# Side-chain replacements in an antibody Fv against an anti-anti-sigma factor

The target was an anti-anti-sigma factor from Propionibacteriales.

Target sequence: MRDVEVVDRGSHEIVVFLRGDIDDAMEHDLRAALREIALLEEINDLDRVVVDARDVTTMGRAGLCFLLNLERYGEGRFEVDLSALSRPALRALERSHWHHLPVEA

Starting Fv, numbered sequentially along VH and along VL: VH: QVQLVQSGAEVKKPGASVKVSCKVSGYTFIVYTIHWVRQAPGKGLEWMGGFFRADGEAIYAQKFQGRVTMTEDTSTDTAYMELSSLRSEDTAVYYCATMPPRLGPPKYGIPWGRGTLVTVSS VL: QSALTQPPSASGSPGQSVTISCTGTSSDIGGNDLVSWYQQHPGKAPKLMIYEVSRRPSGVPDRFSGSKSGNTASLTVSGLQAEDEADYYCSSVDIEEESLVFGTGTKVTVL

Predicted structure:
């Protein structure tokens, strides 16, 4: 299983669900999710985006880049909440300190 | 906001070991790599190693390999650094620290502990 | 891994600018953007002033700026004030050795 789902909760809040194996095969879906969040921000001026990744079983480079790009886009726009990560996602995030990750230009 | 609270000063004899604690509080749900950095009197900062809290693995600076152990008690969110076979040149302030996060601005803080003075004298 | 090389001291008068260099190798300064600068007053823990080469944490004034070119990073402190008198350390990540490396330190004096 691998899935990304953007859910508008109203009240200027979005939840992004990540589930299963978040690998490079998901690159297109992750870019689409980021574009959807950006569009919703332009329309509704978001306060907060929650990343719910409790069901992530692996987090690869594409998933890490998605999180980095979301954080960068949210600077000055909205808060990104990363408190709901699975242990595999947390491990990948900690290990990313030793890897070069591209940022969206 | 994340805070790092360190144990108090220690006086040790050469050949002994010291174990310094560092309690992590605040955003404890977010896992931070805990780094240990020391500073001898009048000298610069020296990285000793880091502990990856998500997988319980440590990396050590080559200079300290074999003398240092970094661990955590997850039930109390307390990191530990133990340095063995102490010498007078190990006299230093020992800091626990988080480093700037990979993801964006450091909204969770980038705390250093206040430091723990370890004095090694005969 | 050797420490990153910094000048041992630098000085300027109030209102002037001081630039501190931090020289490493292609495996650290030259190899990634994980370059930080720390300010340390006597008896205090270091404080992060710059991360990712040029970014400022919240609460750090914009008179602190960072850059890099090749294997050398630079910190510039403009509009010098008395409280800027401190020791300054750069740091980088050596990706090949999986280690953090600090610079040798620079004592900044405000004349």
């Amino acid at each position: 299983m691998r899935d990304v789902e953007v859910v508008d909760r109203g009240s200027h809040e979005i939840v992004v669900f990540l589930r299963g194996d978040i690998d490079d095969a998901m690159e297109h879906d992750l870019r689409a999710a980021l574009r959807e969040i950006a569009l919703l921000e332009e329309i509704n001026d978001l306060d907060r985006v929650v990343v719910d990744a409790r069901d992530v079983t692996t987090m690869g480079r594409a998933g890490l880049c998605f999180l980095l790009n979301l954080e960068r886009y949210g600077e000055g726009r909205f808060e990104v909440d990363l408190s709901a990560l699975s242990r595999p996602a947390l491990r990948a995030l900690e290990r990313s300190h030793w890897h070069h990750l591209p940022v969206e230009a | 906001q994340v805070q790092l609270v360190q144990s108090g000063a220690e006086v040790k004899k050469p050949g002994a070991s010291v174990k310094v604690s560092c309690k992590v509080s605040g955003y404890t749900f977010i896992v931070y790599t805990i780094h240990w950095v020391r500073q001898a009197p009048g000298k610069g900062l020296e990285w000793m190693g880091g502990f990856f809290r998500a997988d319980g693995e440590a990396i050590y600076a080559q200079k300290f390999q074999g003398r240092v152990t970094m661990t955590e008690d997850t039930s109390t969110d307390t990191a530990y650094m133990e340095l063995s076979s102490l010498r007078s040149e190990d006299t230093a302030v020992y800091y626990c620290a988080t480093m700037p996060p990979r993801l964006g601005p450091p909204k969770y803080g980038i705390p250093w502990g206040r430091g723990t003075l370890v004095t090694v004298s005969s | 891994q050797s420490a990153l090389t910094q000048p041992p001291s630098a000085s300027g008068s109030p209102g002037q600018s001081v630039t501190i260099s931090c020289t490493g190798t292609s495996s650290d300064i030259g190899g990634n953007d994980l370059v930080s600068w720390y300010q340390q007053h006597p008896g205090k823990a270091p404080k992060l002033m710059i991360y990712e080469v040029s970014r400022r944490p919240s609460g750090v004034p914009d008179r602190f700026s960072g850059s890099k070119s090749g294997n050398t990073a630079s910190l510039t402190v403009s509009g010098l004030q008395a409280e800027d008198e401190a020791d300054y350390y750069c740091s980088s990540v050596d990706i090949e050795e999986e280690s953090l490396v600090f610079g040798t330190g620079t004592k900044v004096t405000v004349l």

All structures and effects were predicted by computation, and none was measured experimentally.

## 1. VH M99L/G104S

Relative to the parent sequence, VH M99L/G104S made the predicted interaction neither clearly stronger nor weaker and was not retained. VH position 99 had no persistent contact as either residue. In CDR-H3, VH G104 had only grazed the target, whereas serine hydrogen-bonded to target E71 through backbone and side chain. However, VH K107 lost its salt bridge to that glutamate and its bond to the target V80 backbone, possibly cancelling the gain.

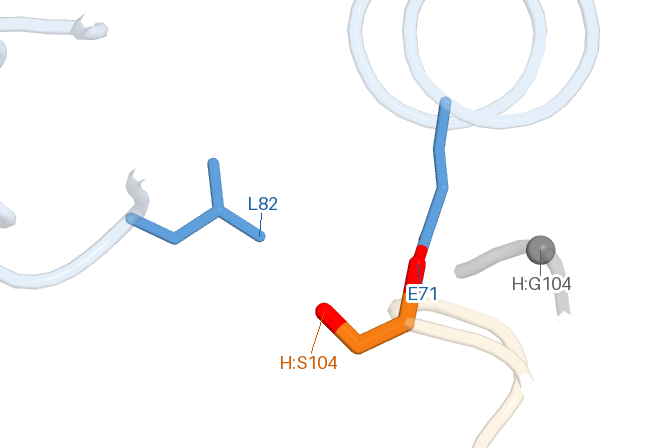
VH G104S near target E71 and L82, with the old binder laid onto the new pose (old side chain gray, new orange, target residues blue). The close-ups each come from a single predicted structure, whose polar contacts are dashed; only those that persist from model to model count as bonds in the text.

## 2. VH R53D

Versus the parent sequence, VH R53D was predicted to bind worse. The CDR-H2 arginine had formed a backbone hydrogen bond to target E94. The mutant could not be placed reliably, but a carboxylate near that glutamate may have been repelled.

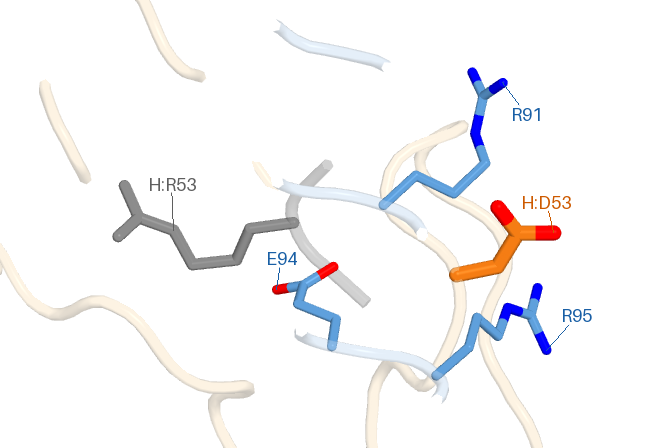
VH R53D laid onto the earlier pose, with target R91, E94 and R95.

## 3. VH E57R

The VH E57R mutant showed reduced predicted binding. The CDR-H2 glutamate had formed a salt bridge with target R95. No dependable model of the mutant complex emerged, although the charge reversal presumably turned attraction into repulsion.

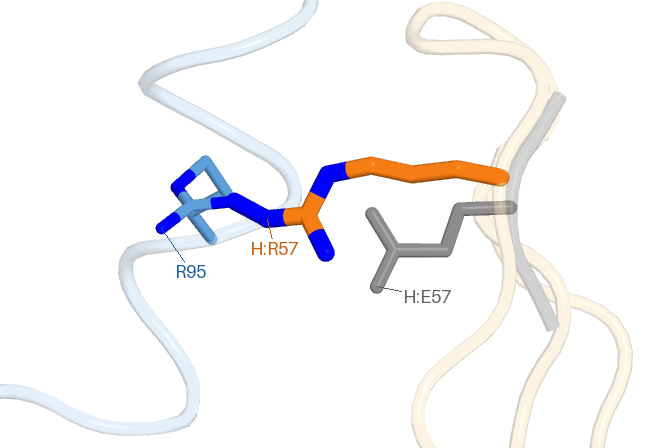
VH E57R beside target R95.

## 4. VH I59A

Swapped into the parent sequence, VH I59A did not appreciably alter predicted binding and was set aside. Isoleucine had rested against target W98, while alanine made no lasting contact, and VH V31 also lost contact with target L90. Other binder residues shared the tryptophan, which may explain why the truncation was tolerated.

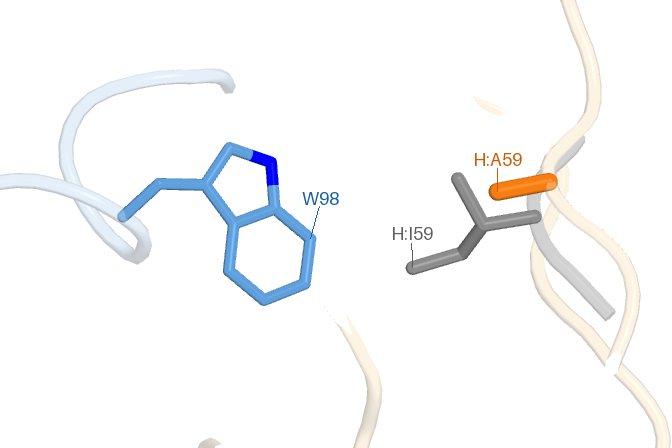
VH I59A beside target W98.

## 5. VH Y32W and VL V93I

In terms of predicted binding, VH Y32W with VL V93I was roughly neither a gain nor a loss, and the parent sequence was kept. VH Y32 had only brushed target E94, and VL V93 had packed against target W98. The mutant's orientation was uncertain, leaving the contacts of both larger side chains unknown.

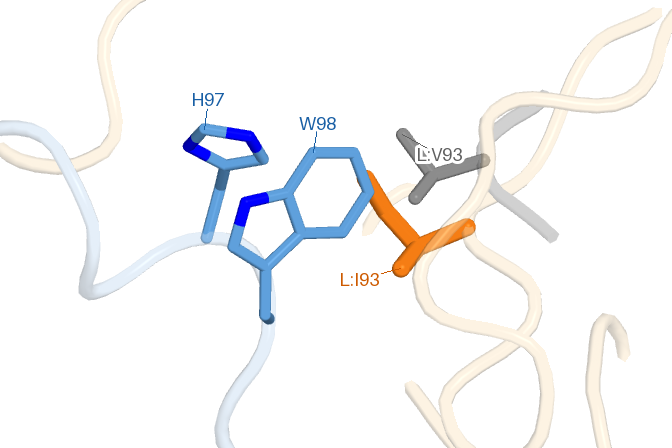
VL V93I near target H97 and W98.

## 6. VH F52D

Relative to the parent sequence, VH F52D weakened the predicted interaction. The CDR-H2 phenylalanine had lain against target E94, R95 and W98. The mutant gave no trustworthy arrangement, but aspartate would remove a broad nonpolar surface and bring negative charge close to target E94.

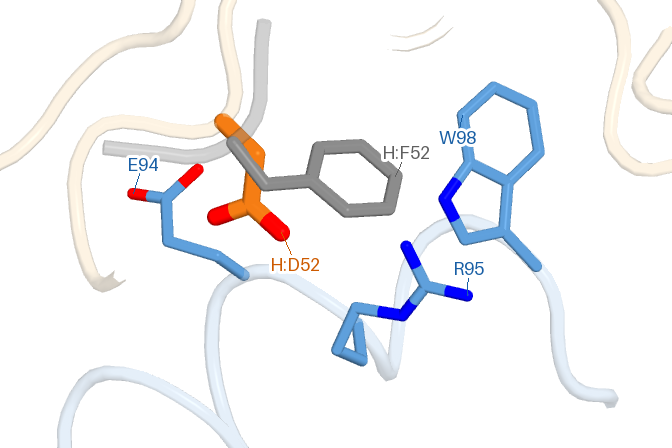
VH F52D with target E94, R95 and W98.

## 7. VH A54P/R102Q

Versus the parent sequence, VH A54P/R102Q was expected to bind worse. VH A54 had made backbone hydrogen bonds to target R87 and E94 and touched target L90 and R91. VH R102 had contacted target S96 and hydrogen-bonded to the target H99 backbone. Proline lacks a backbone NH and glutamine has less reach than arginine, so either could have been responsible. The mutant complex was too uncertain to interpret.

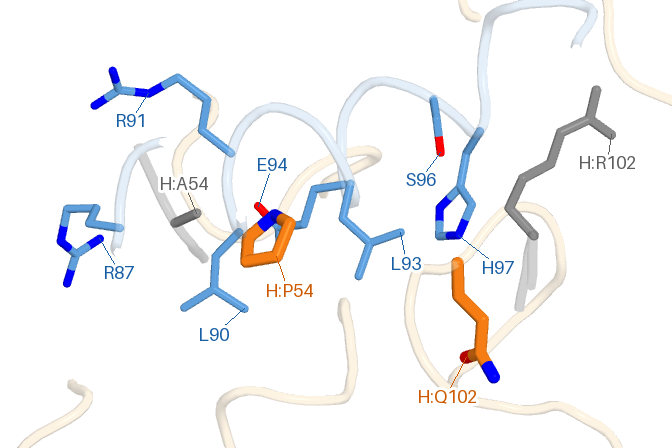
VH A54P/R102Q laid onto the earlier pose, with target R87, L90, R91, E94 and S96.

## 8. VH R53K

The VH R53K mutant showed essentially unchanged predicted binding and was not adopted. Lysine kept the backbone hydrogen bond to target E94, although CDR-H1 contacts shifted and VH K107 lost its bonds to target E71 and V80. Together with the aspartate result, this suggested that charge mattered more here than the exact side chain.

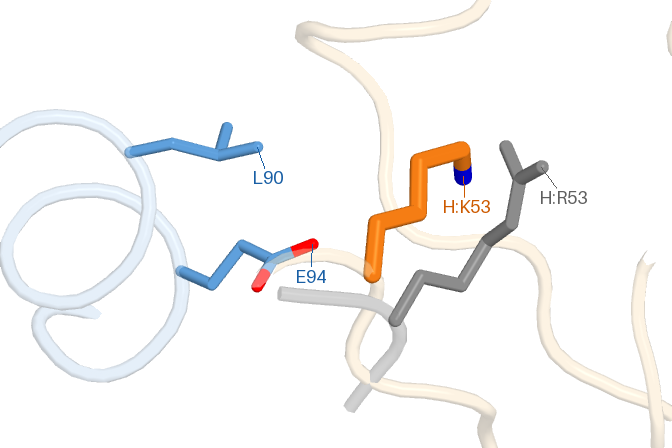
VH R53K near target L90 and E94.

## 9. VL R55K

Introduced into the parent sequence, VL R55K left predicted binding about the same and was not kept. The CDR-L2 arginine had paired with target E75 while lying near the like-charged target R72. Lysine would preserve both attraction and repulsion, but its placement could not be established.

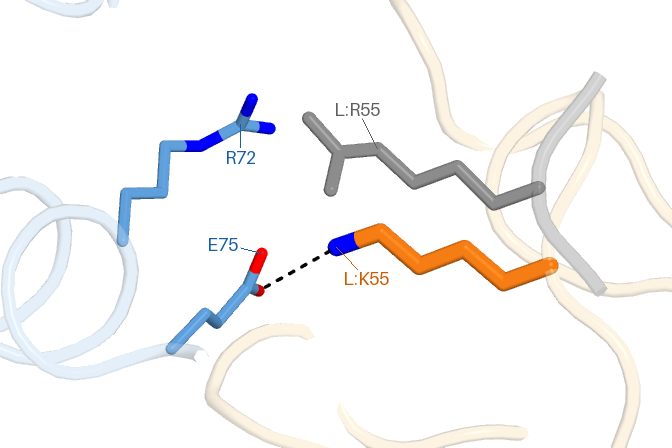
VL R55K with target R72 and E75.

## 10. VL L34D

In terms of predicted binding, VL L34D was an improvement, and it became the parent sequence. The CDR-L1 leucine had simply packed against H97 in a target loop. Aspartate kept that contact and added a hydrogen bond, and VL V93 also reached the histidine. A carboxylate is a good partner for an imidazole NH, which probably outweighed the loss of the contacts from VH P105 to target E75 and from VH K107 to target E71.

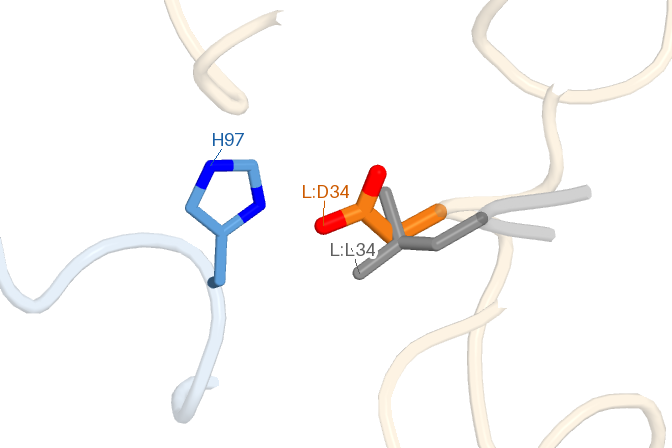
VL L34D beside target H97.

## 11. VH F29Y/L103V and VL I95A

Relative to the parent sequence, VH F29Y/L103V with VL I95A strengthened the predicted interaction, and all three were carried forward. VH Y29 touched target S83, as phenylalanine had. VH V103 kept the helical target residues L67 and L68 but no longer reached target L93. VL A95 settled against target W98, which isoleucine had only skimmed. These modest changes did not clearly explain the gain, and no single replacement could be credited.

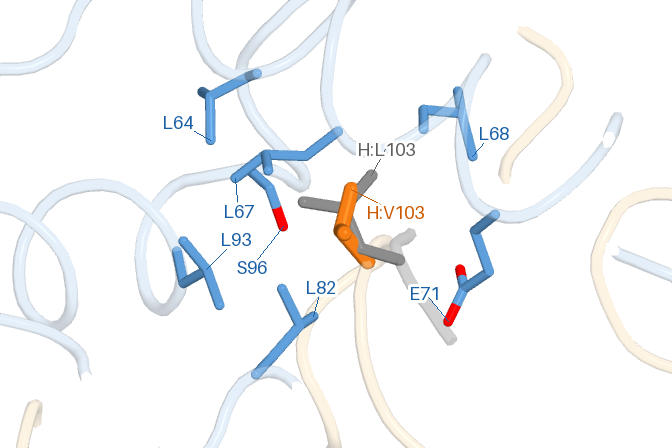
VH L103V among target L64, L67, L68 and L93.

## 12. VL E52K

Versus the parent sequence, VL E52K was computed to bind worse. The CDR-L2 glutamate had formed a salt bridge with target R72, whereas lysine made only marginal contact with target L68. VH R53 and A54 also lost their backbone bonds to target E94, while VH T33 gained a hydrogen bond to it. Losing the charge pair probably weakened the interface and may have shifted the Fv.

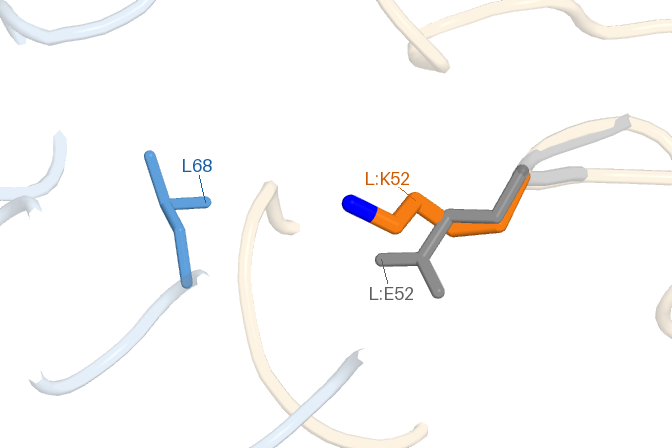
VL E52K near target L68, with the old binder laid onto the new pose.

## 13. VL A95I/E98Q

The VL A95I/E98Q mutant showed improved predicted binding and became the parent sequence. In CDR-L3, the restored isoleucine contacted target W98, H99 and H100, where alanine had reached only the tryptophan. VL E98 had scarcely met target W98, but glutamine packed against it and formed a backbone hydrogen bond. Fuller coverage of this target loop was a plausible cause, although the two contributions were not separated.

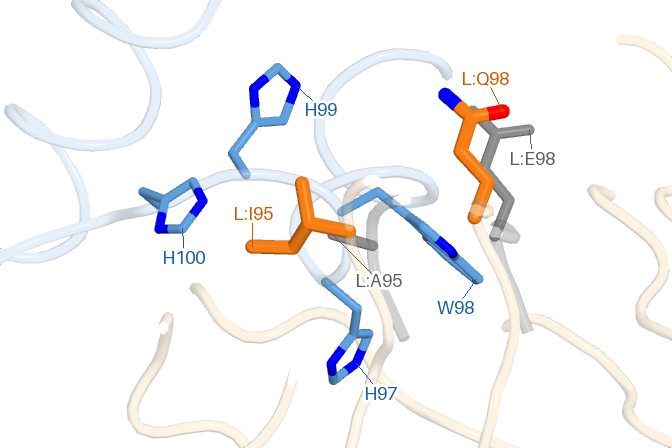
VL A95I/E98Q with target H97, W98, H99 and H100.

## 14. VH V31L/G104K and VL G31A

Placed in the parent sequence, VH V31L/G104K with VL G31A had no clear effect on predicted binding and was not retained. VH position 31 exchanged target L90 for L82. VH G104 had offered only a backbone bond to target E71, whereas lysine formed a salt bridge with it, packed against target L82 and bonded to the target V80 backbone. VL A31 kept glycine's backbone bond to target H100. Packing from VL D34 to target H97 and from VL I95 to target H100 was lost, perhaps offsetting the additions.

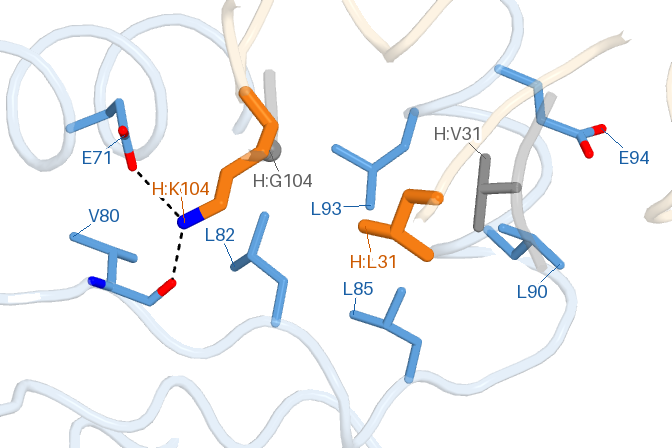
VH V31L/G104K with target E71, V80, L82 and L90.

## 15. VH G104L

In terms of predicted binding, VH G104L was a step forward, and it became the parent sequence. Leucine gave up glycine's backbone bond to target E71 and packed against target L82. VH V31 gained contact with target L93, VH P105 with target E71, and VH R102 a backbone bond to target H97, while VL Q98 lost its hydrogen bond. An uncharged, nonpolar contact may have seated CDR-H3 better, although serine and lysine had been tested here only alongside other replacements.

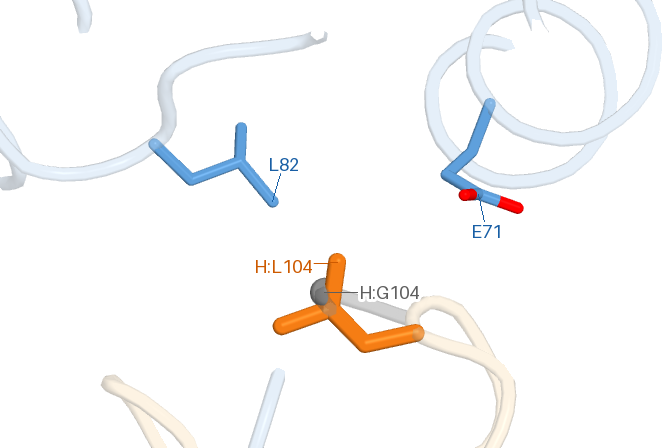
VH G104L near target E71 and L82.

## 16. VH P101T

Relative to the parent sequence, VH P101T made the predicted interaction far weaker. The CDR-H3 proline had packed against target L93, whereas threonine hydrogen-bonded to target S96 and touched target H97. VH V31 also lost target L93, and VH F52 lost target W98. New hydrogen bonds, including those from VH T33 to target E94, did not compensate. Proline probably both supplied nonpolar contact and held the loop in shape.

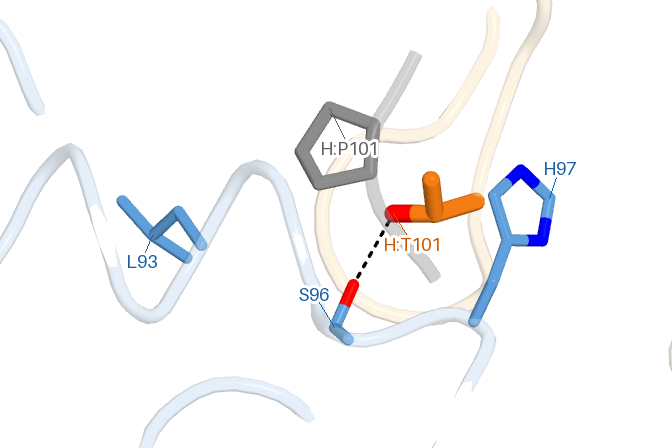
VH P101T with target L93, S96 and H97.

## 17. VL Q98R

Versus the parent sequence, VL Q98R was predicted to bind about equally well, and glutamine was kept. Both residues packed against target W98, but arginine brought its charge near target R95, and VH P105 lost contact with target R72. The preserved tryptophan contact may have mattered more than either change.

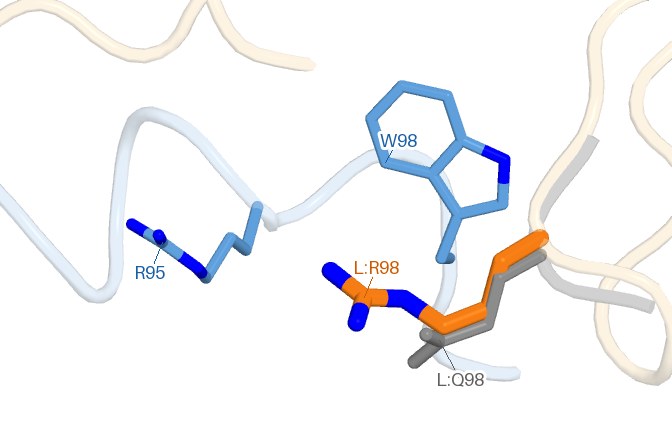
VL Q98R near target R95 and W98.

## Final design and target preferences

The best design came from mutant 15 and was predicted to bind far better than the starting Fv, with a confidently modelled interface. It carried VH F29Y/L103V/G104L and VL L34D/E98Q, with VL position 95 back at isoleucine.

Final Fv: VH: QVQLVQSGAEVKKPGASVKVSCKVSGYTYIVYTIHWVRQAPGKGLEWMGGFFRADGEAIYAQKFQGRVTMTEDTSTDTAYMELSSLRSEDTAVYYCATMPPRVLPPKYGIPWGRGTLVTVSS VL: QSALTQPPSASGSPGQSVTISCTGTSSDIGGNDDVSWYQQHPGKAPKLMIYEVSRRPSGVPDRFSGSKSGNTASLTVSGLQAEDEADYYCSSVDIEEQSLVFGTGTKVTVL

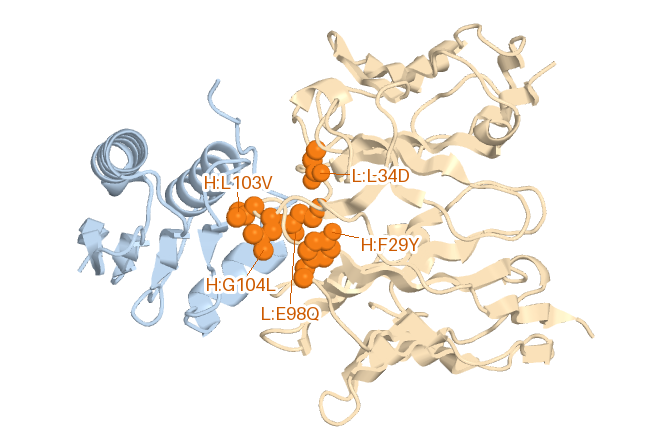
The final complex, with the target in pale blue, the binder in pale orange and side chains differing from the start as orange spheres.

The predictions favored a nonpolar CDR-H3 against the target's leucines: proline at VH 101 on L93, a branched aliphatic residue at VH 103 on L64, L67 and L68, and leucine at VH 104 on L82. They also favored an aromatic ring at VH 52 against target E94, R95 and W98, with a basic residue at VH 53 and alanine at VH 54 offering backbone bonds to target E94.

Acidic side chains were preferred at VH 57 and VL 52, opposite target R95 and R72. The target's H97 to H100 loop was best served by aspartate at VL 34 and close packing from VL 95 and 98, while VH 59 tolerated truncation.

The predictions argued against reversing the charges at VH 53, VH 57 or VL 52, placing aspartate at VH 52, combining VH A54P with R102Q and, most strongly, replacing VH P101 with threonine.